# Side-chain swaps in a nanobody against a DUF6916 domain-containing protein

The target, a DUF6916 domain-containing protein from Pseudonocardiales: MSPLPERSDYKYSVGKAFTATRGKDTYQLRLVRISDVTGAIAKQRELSFMLIFDVGGASPMPDGIYTVRRFGVRTHALFMSGIGSPRSMQALMNRSV

The starting nanobody, numbered sequentially along its chain: QVQLQESGGGLVQAGGSLRLSCAASGTTSSIAAMGWYRQAPGKERELVAGITSGGIIHYADSVKSRFTISRDNAKNTVYLQMNSLKPEDTAVYYCAAVDLSDDPTDYWGQGTQVTVSS

The two are predicted to dock like this:
């Protein structure tokens, strides 16, 4: 059973490095910020949030499902997609209860 | 070790519907997410939709409101209901699973062809 991603899993890692892997592909990431989800109310912010990453290196990171890791942080499978800039990716956690 | 079996592809007229299925078998307890990618000839494989074990759902912008992903937890099966199909949806659709065991591994199905005629 994989744990669900929560805002508290990431809030102390803003500015820090992560890796994203998908099969043999590995991308170096930096967590730039944690943003609110449009329409989320304050009660939902722990479970509804957006992670914004910068992607290192020259290769573009395709949209996909990635294993995202950092030592001391629970590992999650995250859906990651580009957000219009050449090296920015988002992972959206938007749980409707 | 996980095995993925897709089914449900075929030929359909524009505006029609198809439902894809992907059954996961084997050691499935550490599967954290399942989803669908597609690849048209000469194009890169692209994410279409995904669902985590905790129920978080993601759709590509190009398929939002037309496609619905769902999961039958008892059968370890994910479904992709594809409505209002367009010729640009023509592709081989691949099921993928992300396993978060000690050595994280992605599993892929063999793919199922979807062809949408105009």
């Amino acid at each position: 059973m994989s744990p669900l991603p929560e805002r508290s899993d990431y809030k102390y890692s803003v500015g820090k490095a992560f890796t994203a892997t998908r099969g043999k592909d590995t991308y170096q990431l930096r967590l730039v910020r944690i943003s609110d989800v449009t329409g989320a109310i304050a009660k939902q912010r722990e479970l509804s949030f957006m992670l914004i990453f910068d992607v290192g290196g020259a290769s573009p990171m395709p949209d996909g499902i990635y294993t995202v890791r950092r030592f001391g942080v629970r590992t999650h499978a995250l859906f990651m997609s580009g957000i219009g800039s050449p090296r920015s990716m988002q992972a959206l956690m938007n749980r409707s209860v | 070790q996980v095995q993925l079996q897709e089914s449900g592809g075929g030929l359909v007229q524009a505006g029609g519907s198809l439902r894809l299925s992907c059954a996961a078998s084997g050691t499935t307890s550490s599967i954290a997410a399942m989803g669908w990618y597609r690849q048209a000839p000469g194009k890169e494989r692209e994410l279409v939709a995904g669902i985590t074990s905790g129920g978080i759902i993601h759709y590509a912008d190009s398929v939002k409101s037309r496609f619905t992903i769902s999961r039958d937890n008892a059968k370890n099966t994910v479904y992709l209901q594809m409505n209002s199909l367009k010729p640009e949806d023509t592709a081989v659709y691949y099921c993928a699973a992300v396993d978060l065991s000690d050595d994280p591994t992605d599993y892929w199905g063999q793919g199922t062809q979807v062809t949408v005629s105009s």

Nothing here is measured in a laboratory: structures and outcomes alike are computed predictions.

## 1. Valine 98 to leucine

Each candidate is made from the reference, the best design so far, and only a swap that improves on it is carried forward. In the starting design, Val98 of the binder's CDR3 rests against the target's Ile65 and Ala77. Should it become leucine, predicted recognition of the target deteriorates sharply.

No reliable bound arrangement emerges, so the new contacts are unknown. Leucine is as hydrophobic as valine, but it is longer and branches farther from the backbone, which suggests a problem of fit.

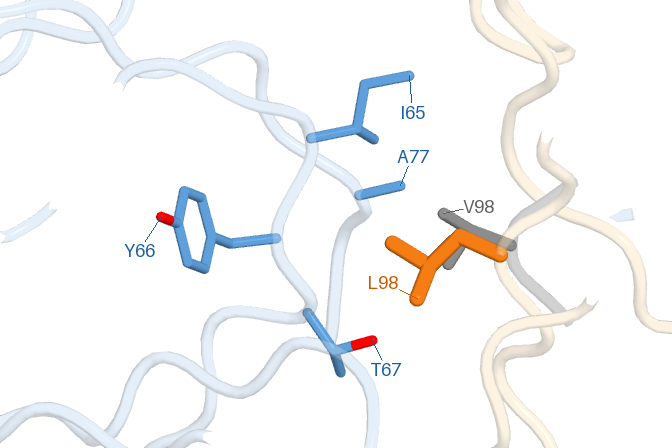
Valine 98 to leucine, with the old side chain in gray, the new one in orange, and the target's Ile65, Tyr66, Thr67 and Ala77 in blue. The close-ups each come from a single predicted structure, whose polar contacts are dashed; the discussion ignores those that don't recur across predictions.

## 2. Serine 53 to glycine

Ser53, in CDR2, grazes the target's Met1 and Ser2. Relative to the reference, glycine here seems to leave predicted complex formation unaffected.

Gly53 makes no lasting contact, so the serine's light touch on the target's N-terminus probably contributes little. The reference is unchanged.

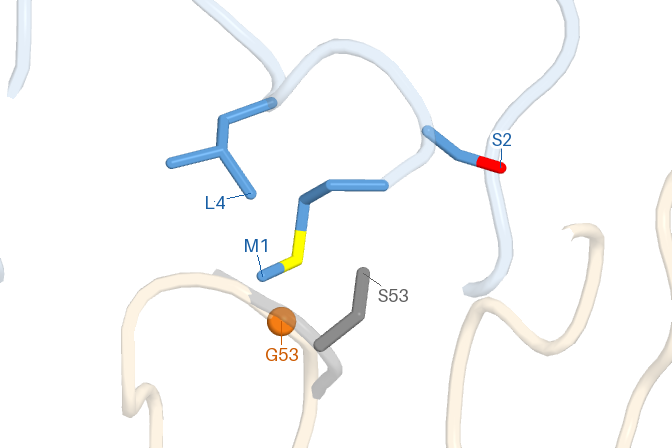
Serine 53 to glycine, near the target's Met1, Ser2 and Leu4.

## 3. Proline 104 to glutamate

Pro104, in CDR3, lies against the target's Arg69. For this binder, swapping it for glutamate is predicted to hinder binding.

Although glutamate could in principle pair with arginine, Glu104 leaves Arg69 and only brushes the target's Gly23. The binder's Tyr37 also loses its hydrogen bond to the target's Arg22. Proline restricts the backbone, so it may hold CDR3 in a useful shape as well as supplying a contact.

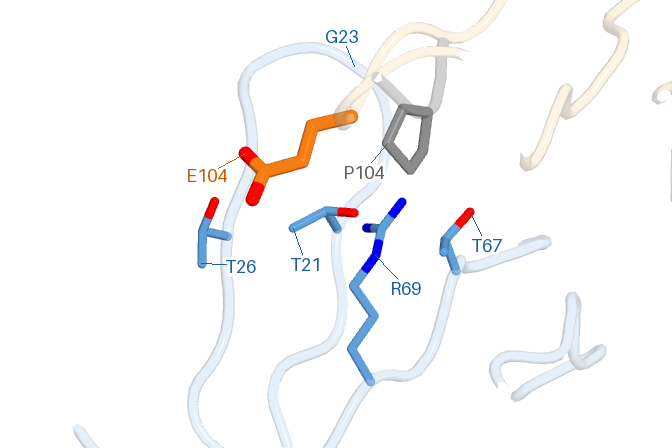
Proline 104 to glutamate, with the target's Thr21, Gly23, Thr26, Thr67 and Arg69.

## 4. Glycine 54 to leucine

Gly54, in CDR2, makes glancing contact with the target's Leu4. When leucine is introduced here, modelled binding is weakened.

The candidate has no dependable docked structure to inspect. Glycine can adopt backbone angles that are costly for other residues, and this loop may rely on that freedom.

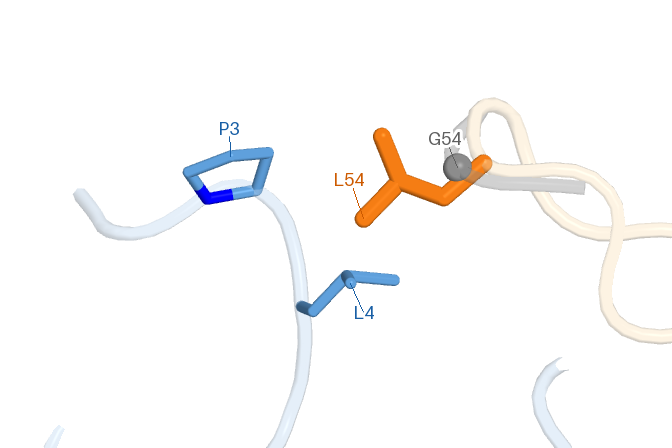
Glycine 54 to leucine, beside the target's Pro3 and Leu4.

## 5. Serine 101 to glycine

Ser101, in CDR3, has no persistent contact with the target. The binder is modified by swapping it for glycine, and its predicted affinity rises.

Gly101 makes no steady contact either, but its neighbor Leu100 now reaches the target's Ala77. The benefit is probably indirect, with a more pliable backbone letting the leucine settle against the target. This candidate becomes the reference.

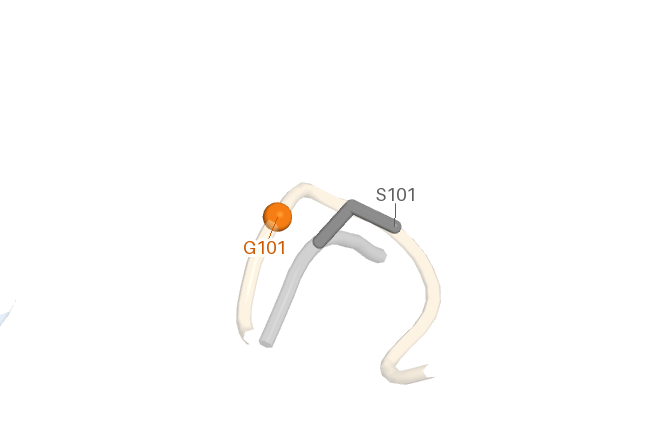
Serine 101 to glycine, with no target residue close enough to be drawn.

## 6. Aspartate 106 to glutamate

Asp106, in CDR3, sits against the target's Arg22 and Gly23 and hydrogen-bonds to the Gly23 backbone. Lengthening it to glutamate pushes computed binding steeply downward.

Glu106 keeps the hydrogen bond and the Arg22 contact but no longer packs against Gly23. Elsewhere, the binder's Tyr37 loses its hydrogen bond to Arg22, and its Ile56 leaves the target's Phe79. Since the charge is the same, the likely cause is the extra methylene group, which may shift the whole binder.

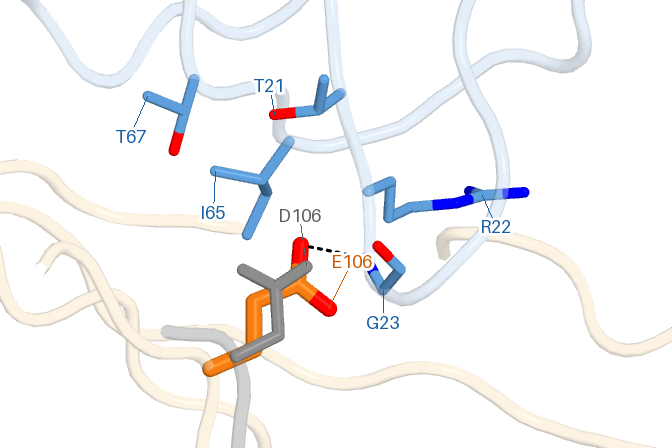
Aspartate 106 to glutamate, with the target's Thr21, Arg22, Gly23, Ile65 and Thr67.

## 7. Alanine 32 to threonine

Ala32, in CDR1, just reaches the target's Ala77. Should threonine take its place, recognition of the target is expected to deteriorate.

Thr32 skims the target's Ser2 and Ala77 without packing firmly on either, while the binder's Tyr37 loses its packing against the target's Ile65. The larger, branched side chain may nudge the two surfaces out of alignment.

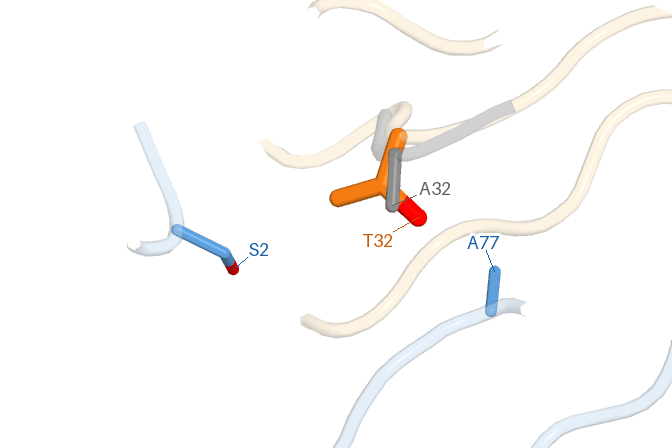
Alanine 32 to threonine, near the target's Ser2 and Ala77.

## 8. Glycine 50 to alanine

Gly50, in CDR2, lightly touches the target's Phe79. Relative to the reference, alanine here seems to strongly disfavor formation of the modelled complex.

The new methyl group meets the target's Ile65, and the binder's Leu47 gains contact with Phe79. However, the binder's Thr52 and Ile56 both lose Phe79, and its Tyr37 no longer packs against Ile65. Glycine apparently leaves room for the surfaces to close, so that even a methyl group displaces the packing around it.

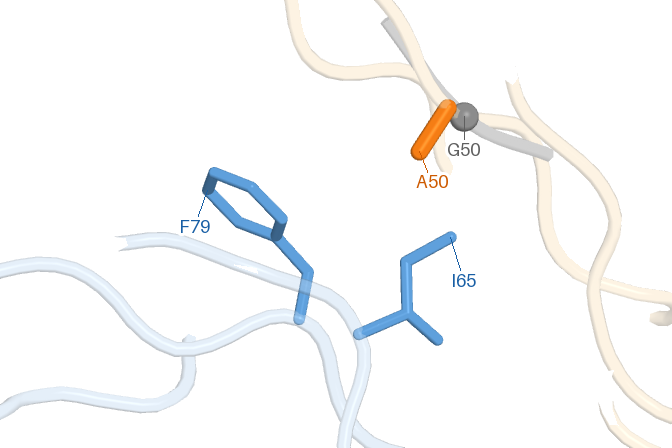
Glycine 50 to alanine, with the target's Ile65 and Phe79.

## 9. Isoleucine 56 to tryptophan

Ile56, in CDR2, contacts the target's Phe79, Met93 and Arg95. For this binder, swapping it for tryptophan hinders predicted binding.

Trp56 keeps Met93 and picks up the target's Leu92 and Asn94, but gives up Phe79 and Arg95. The broad indole ring seems unable to sit where isoleucine does, and its new partners apparently do not compensate.

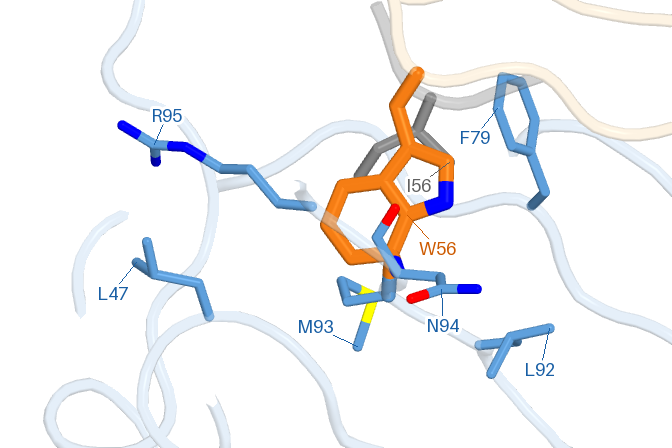
Isoleucine 56 to tryptophan, among the target's Leu47, Phe79, Leu92, Met93, Asn94 and Arg95.

## 10. Aspartate 106 to lysine

The reference still has Asp106, which touches the target's Arg22 and hydrogen-bonds to the backbone of Gly23. When lysine is introduced here, predicted binding is greatly weakened.

No trustworthy placement of the binder is found. Lysine brings a positive charge near Arg22, which is probably unfavorable. Yet glutamate also fares badly with the original charge, so excess length may be a fault the two share.

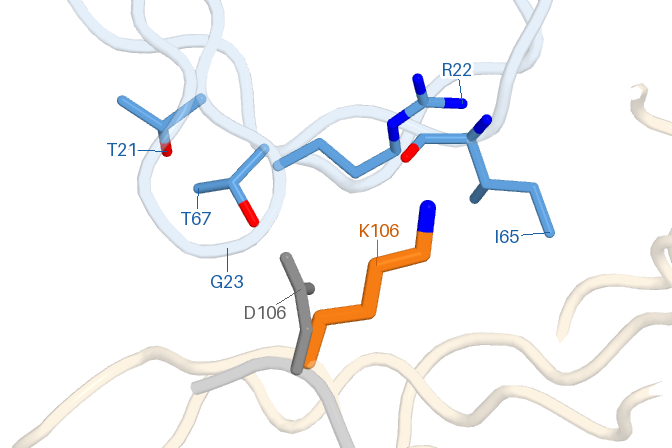
Aspartate 106 to lysine, laid onto the reference's pose, with the target's Thr21, Arg22, Gly23, Ile65 and Thr67.

## 11. Glycine 50 to valine

The binder is modified by swapping Gly50, which grazes the target's Phe79, for valine, and its computed affinity falls a long way.

The bound arrangement is too uncertain to read contacts from. The result agrees with that for alanine: if there is no room for a methyl group, a branched side chain is unlikely to fit.

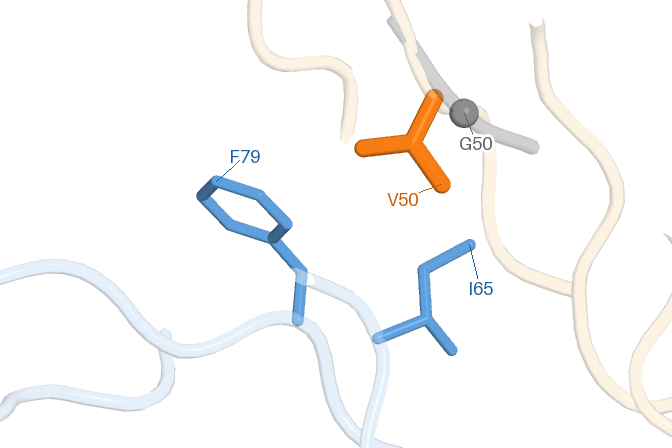
Glycine 50 to valine, with the target's Ile65 and Phe79.

## 12. Serine 29 to leucine

Ser29, in CDR1, makes no steady contact with the target. Swapping it for leucine pushes predicted binding downward.

Leu29 gains only a faint contact with the target's Met1. Meanwhile, the binder's Tyr37 stops packing against the target's Ile65, and its Leu100 loses Ala77. The swap may disturb CDR1 and its neighbors, though the contacts do not show how.

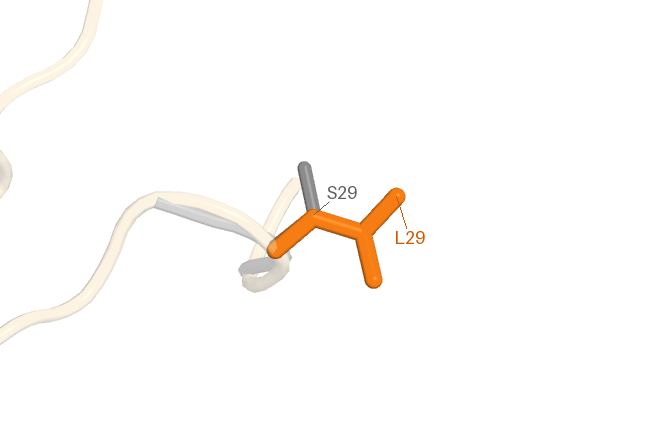
Serine 29 to leucine, with no target residue near enough to be drawn.

## 13. Glycine 54 to leucine, with Gly101 present

Gly54 still brushes the target's Leu4, but the reference now carries Gly101. Should leucine replace Gly54 in this setting, predicted recognition deteriorates severely.

This time contacts can be read. Leu54 lies against the target's Pro3 and Leu4, while the binder's Tyr37 loses its packing on the target's Ile65. Leucine is unfavorable in both settings, which suggests that new hydrophobic contact at the edge cannot repay a strained loop or a shifted core.

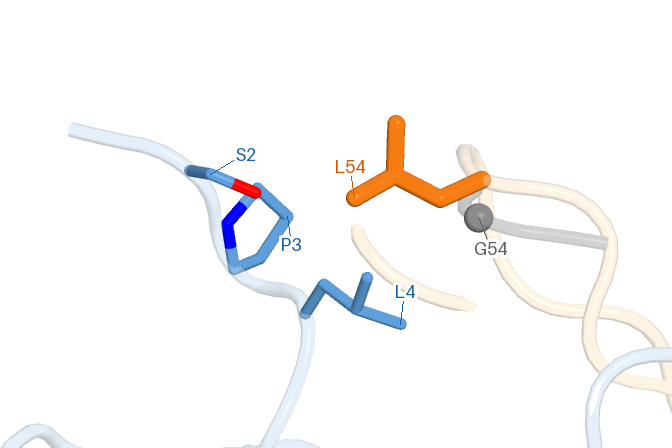
Glycine 54 to leucine, beside the target's Ser2, Pro3 and Leu4.

## 14. Threonine 52 to serine

Thr52, in CDR2, rests on the target's Phe79. Relative to the reference, serine here seems to favor complex formation in the prediction.

Ser52 keeps the contact, and the binder's Ala33, in CDR1, now also packs against Phe79. Serine retains the hydroxyl group but lacks threonine's methyl, which plausibly lets the aromatic ring sit closer to both loops. This candidate, carrying Ser52 and Gly101, becomes the reference.

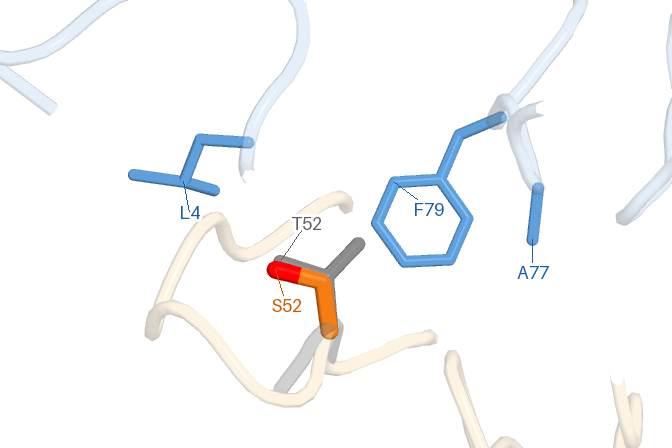
Threonine 52 to serine, with the target's Leu4, Ala77 and Phe79.

## 15. Isoleucine 51 to leucine

Ile51, in CDR2, has only marginal contact with the target's Phe79. For this binder, swapping it for leucine is predicted to be binding-neutral.

Leu51 touches Phe79 just as lightly. The two residues match in size and hydrophobicity, and their different branching seems to matter little here. The reference keeps isoleucine.

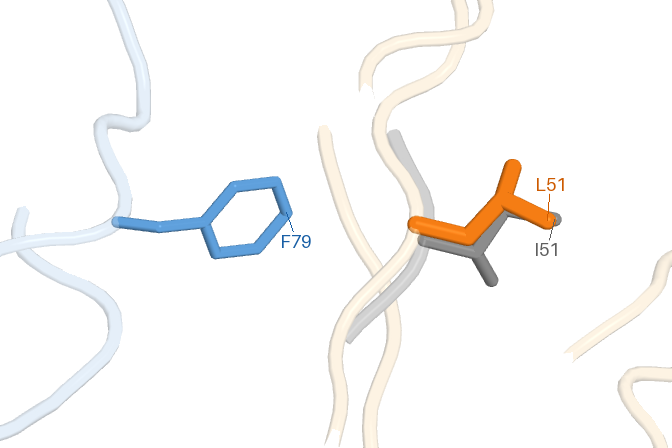
Isoleucine 51 to leucine, near the target's Phe79.

## 16. Aspartate 102 to arginine

Asp102, in CDR3, has no lasting partner on the target. When arginine is introduced here, modelled binding is left essentially unchanged.

Arg102 finds no partner either. This position probably faces solvent, where a charge reversal costs little, unlike position 106, which meets the target directly. The swap is not carried forward.

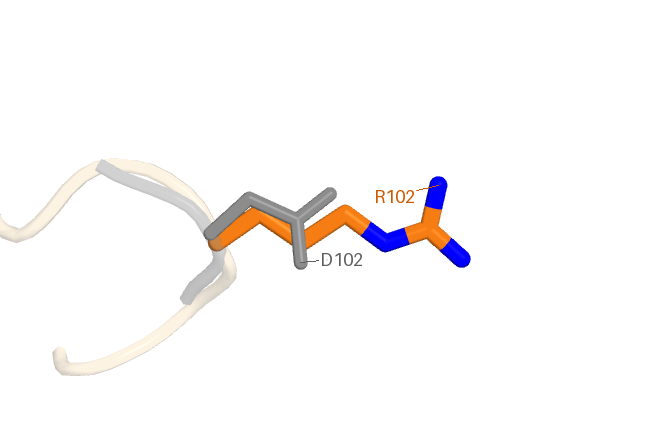
Aspartate 102 to arginine, with no target residue within drawing range.

## 17. Glycine 50 to tyrosine

Gly50 remains in light contact with the target's Phe79. The binder is modified by placing tyrosine here, and its expected affinity falls sharply.

No credible docked structure results. Aromatic rings can stack on one another, but only where space allows. Alanine, valine and tyrosine all carry heavy penalties, which points to a position with no room for a side chain.

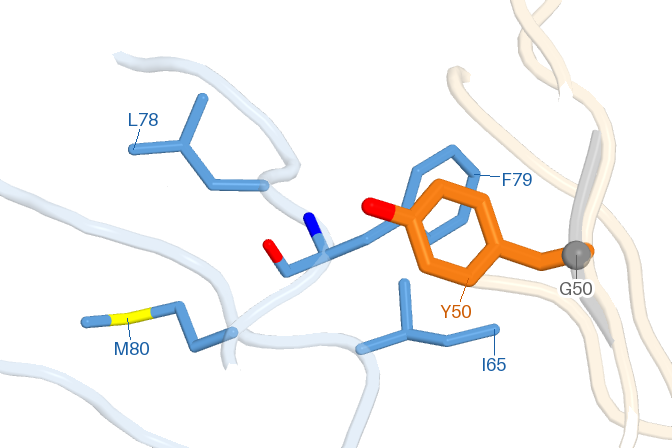
Glycine 50 to tyrosine, laid onto the reference's pose, with the target's Ile65, Leu78, Phe79 and Met80.

## 18. Alanine 32 to isoleucine

In the current reference, Ala32 skims the target's Ser2 and Ala77. Swapping it for isoleucine pushes predicted binding far downward.

The binder's placement is uncertain, so no new contacts can be assigned. Polar threonine and nonpolar isoleucine are both larger than alanine and both branch next to the backbone, so crowding is a likelier explanation than polarity.

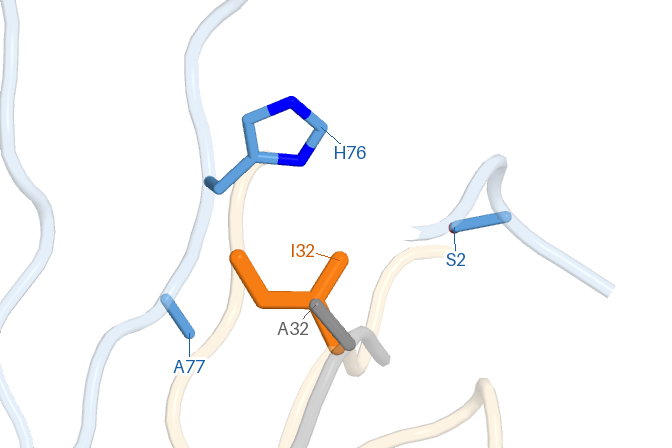
Alanine 32 to isoleucine, near the target's Ser2, His76 and Ala77.

## 19. Histidine 58 to methionine

His58, in CDR2, lies against the target's Phe79. Should it become methionine, computed recognition of the target deteriorates.

Met58 still contacts Phe79, so the contacts alone do not explain the loss. A flat, rigid imidazole may suit the phenyl ring better than a flexible chain does. The reference keeps histidine.

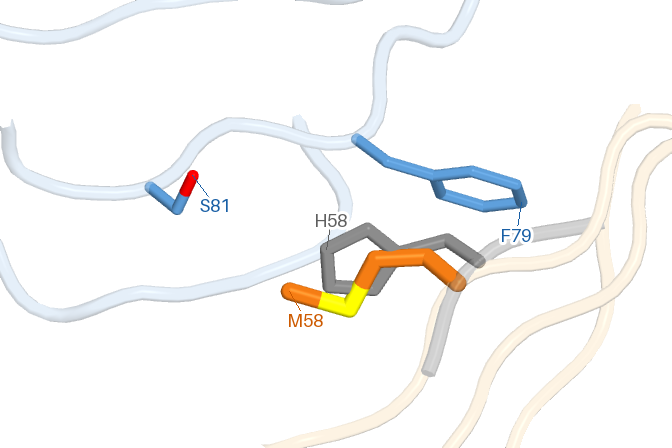
Histidine 58 to methionine, with the target's Phe79 and Ser81.

## The final design

The best design overall is candidate 14: QVQLQESGGGLVQAGGSLRLSCAASGTTSSIAAMGWYRQAPGKERELVAGISSGGIIHYADSVKSRFTISRDNAKNTVYLQMNSLKPEDTAVYYCAAVDLGDDPTDYWGQGTQVTVSS

It combines serine 101 to glycine with threonine 52 to serine. Its modelled interface is confident, and it is predicted to bind far better than the starting design. Each swap trims a side chain and is accompanied by a new contact from another binder residue.

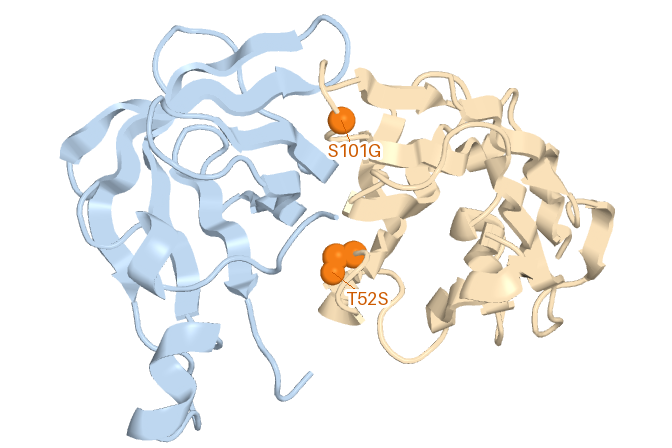
The final complex, with the target in pale blue, the binder in pale orange, and the side chains that differ from the start as orange spheres.

## What this target wants from a binder

The predictions favor a close fit against the target's strand residues Ile65, Ala77 and Phe79. The binder surrounds Phe79 with Ala33, Ser52, Ile56 and His58. Here the preference is for a small side chain at 52, a compact aliphatic one at 56 and the histidine ring at 58, with glycine at 50 apparently leaving the necessary space.

In CDR3, the predictions favor valine at 98 against the target's Ile65 and Ala77, proline at 104 against Arg69, and a short aspartate at 106 beside Arg22 and Gly23. Glycine at 101 seems to help Leu100 cover the target's Thr67, Thr75, His76 and Ala77. From the framework, Tyr37 hydrogen-bonds to the target's Arg22 and the Ile65 backbone, while Leu47 covers Asp63, Gly64 and Ile65. Ala33, Tyr37, Leu47 and Leu100 are never swapped, so their roles are inferred from contacts alone.

The predictions disfavor added bulk at binder positions 29, 32, 50, 54, 56, 98 and 106, even when it creates new contacts, and several of these penalties coincide with loosened contacts at Tyr37. Positions 51, 53 and 102 tolerate the swaps tried without gaining from them. The favored changes are small reductions that appear to let the existing interface close more snugly.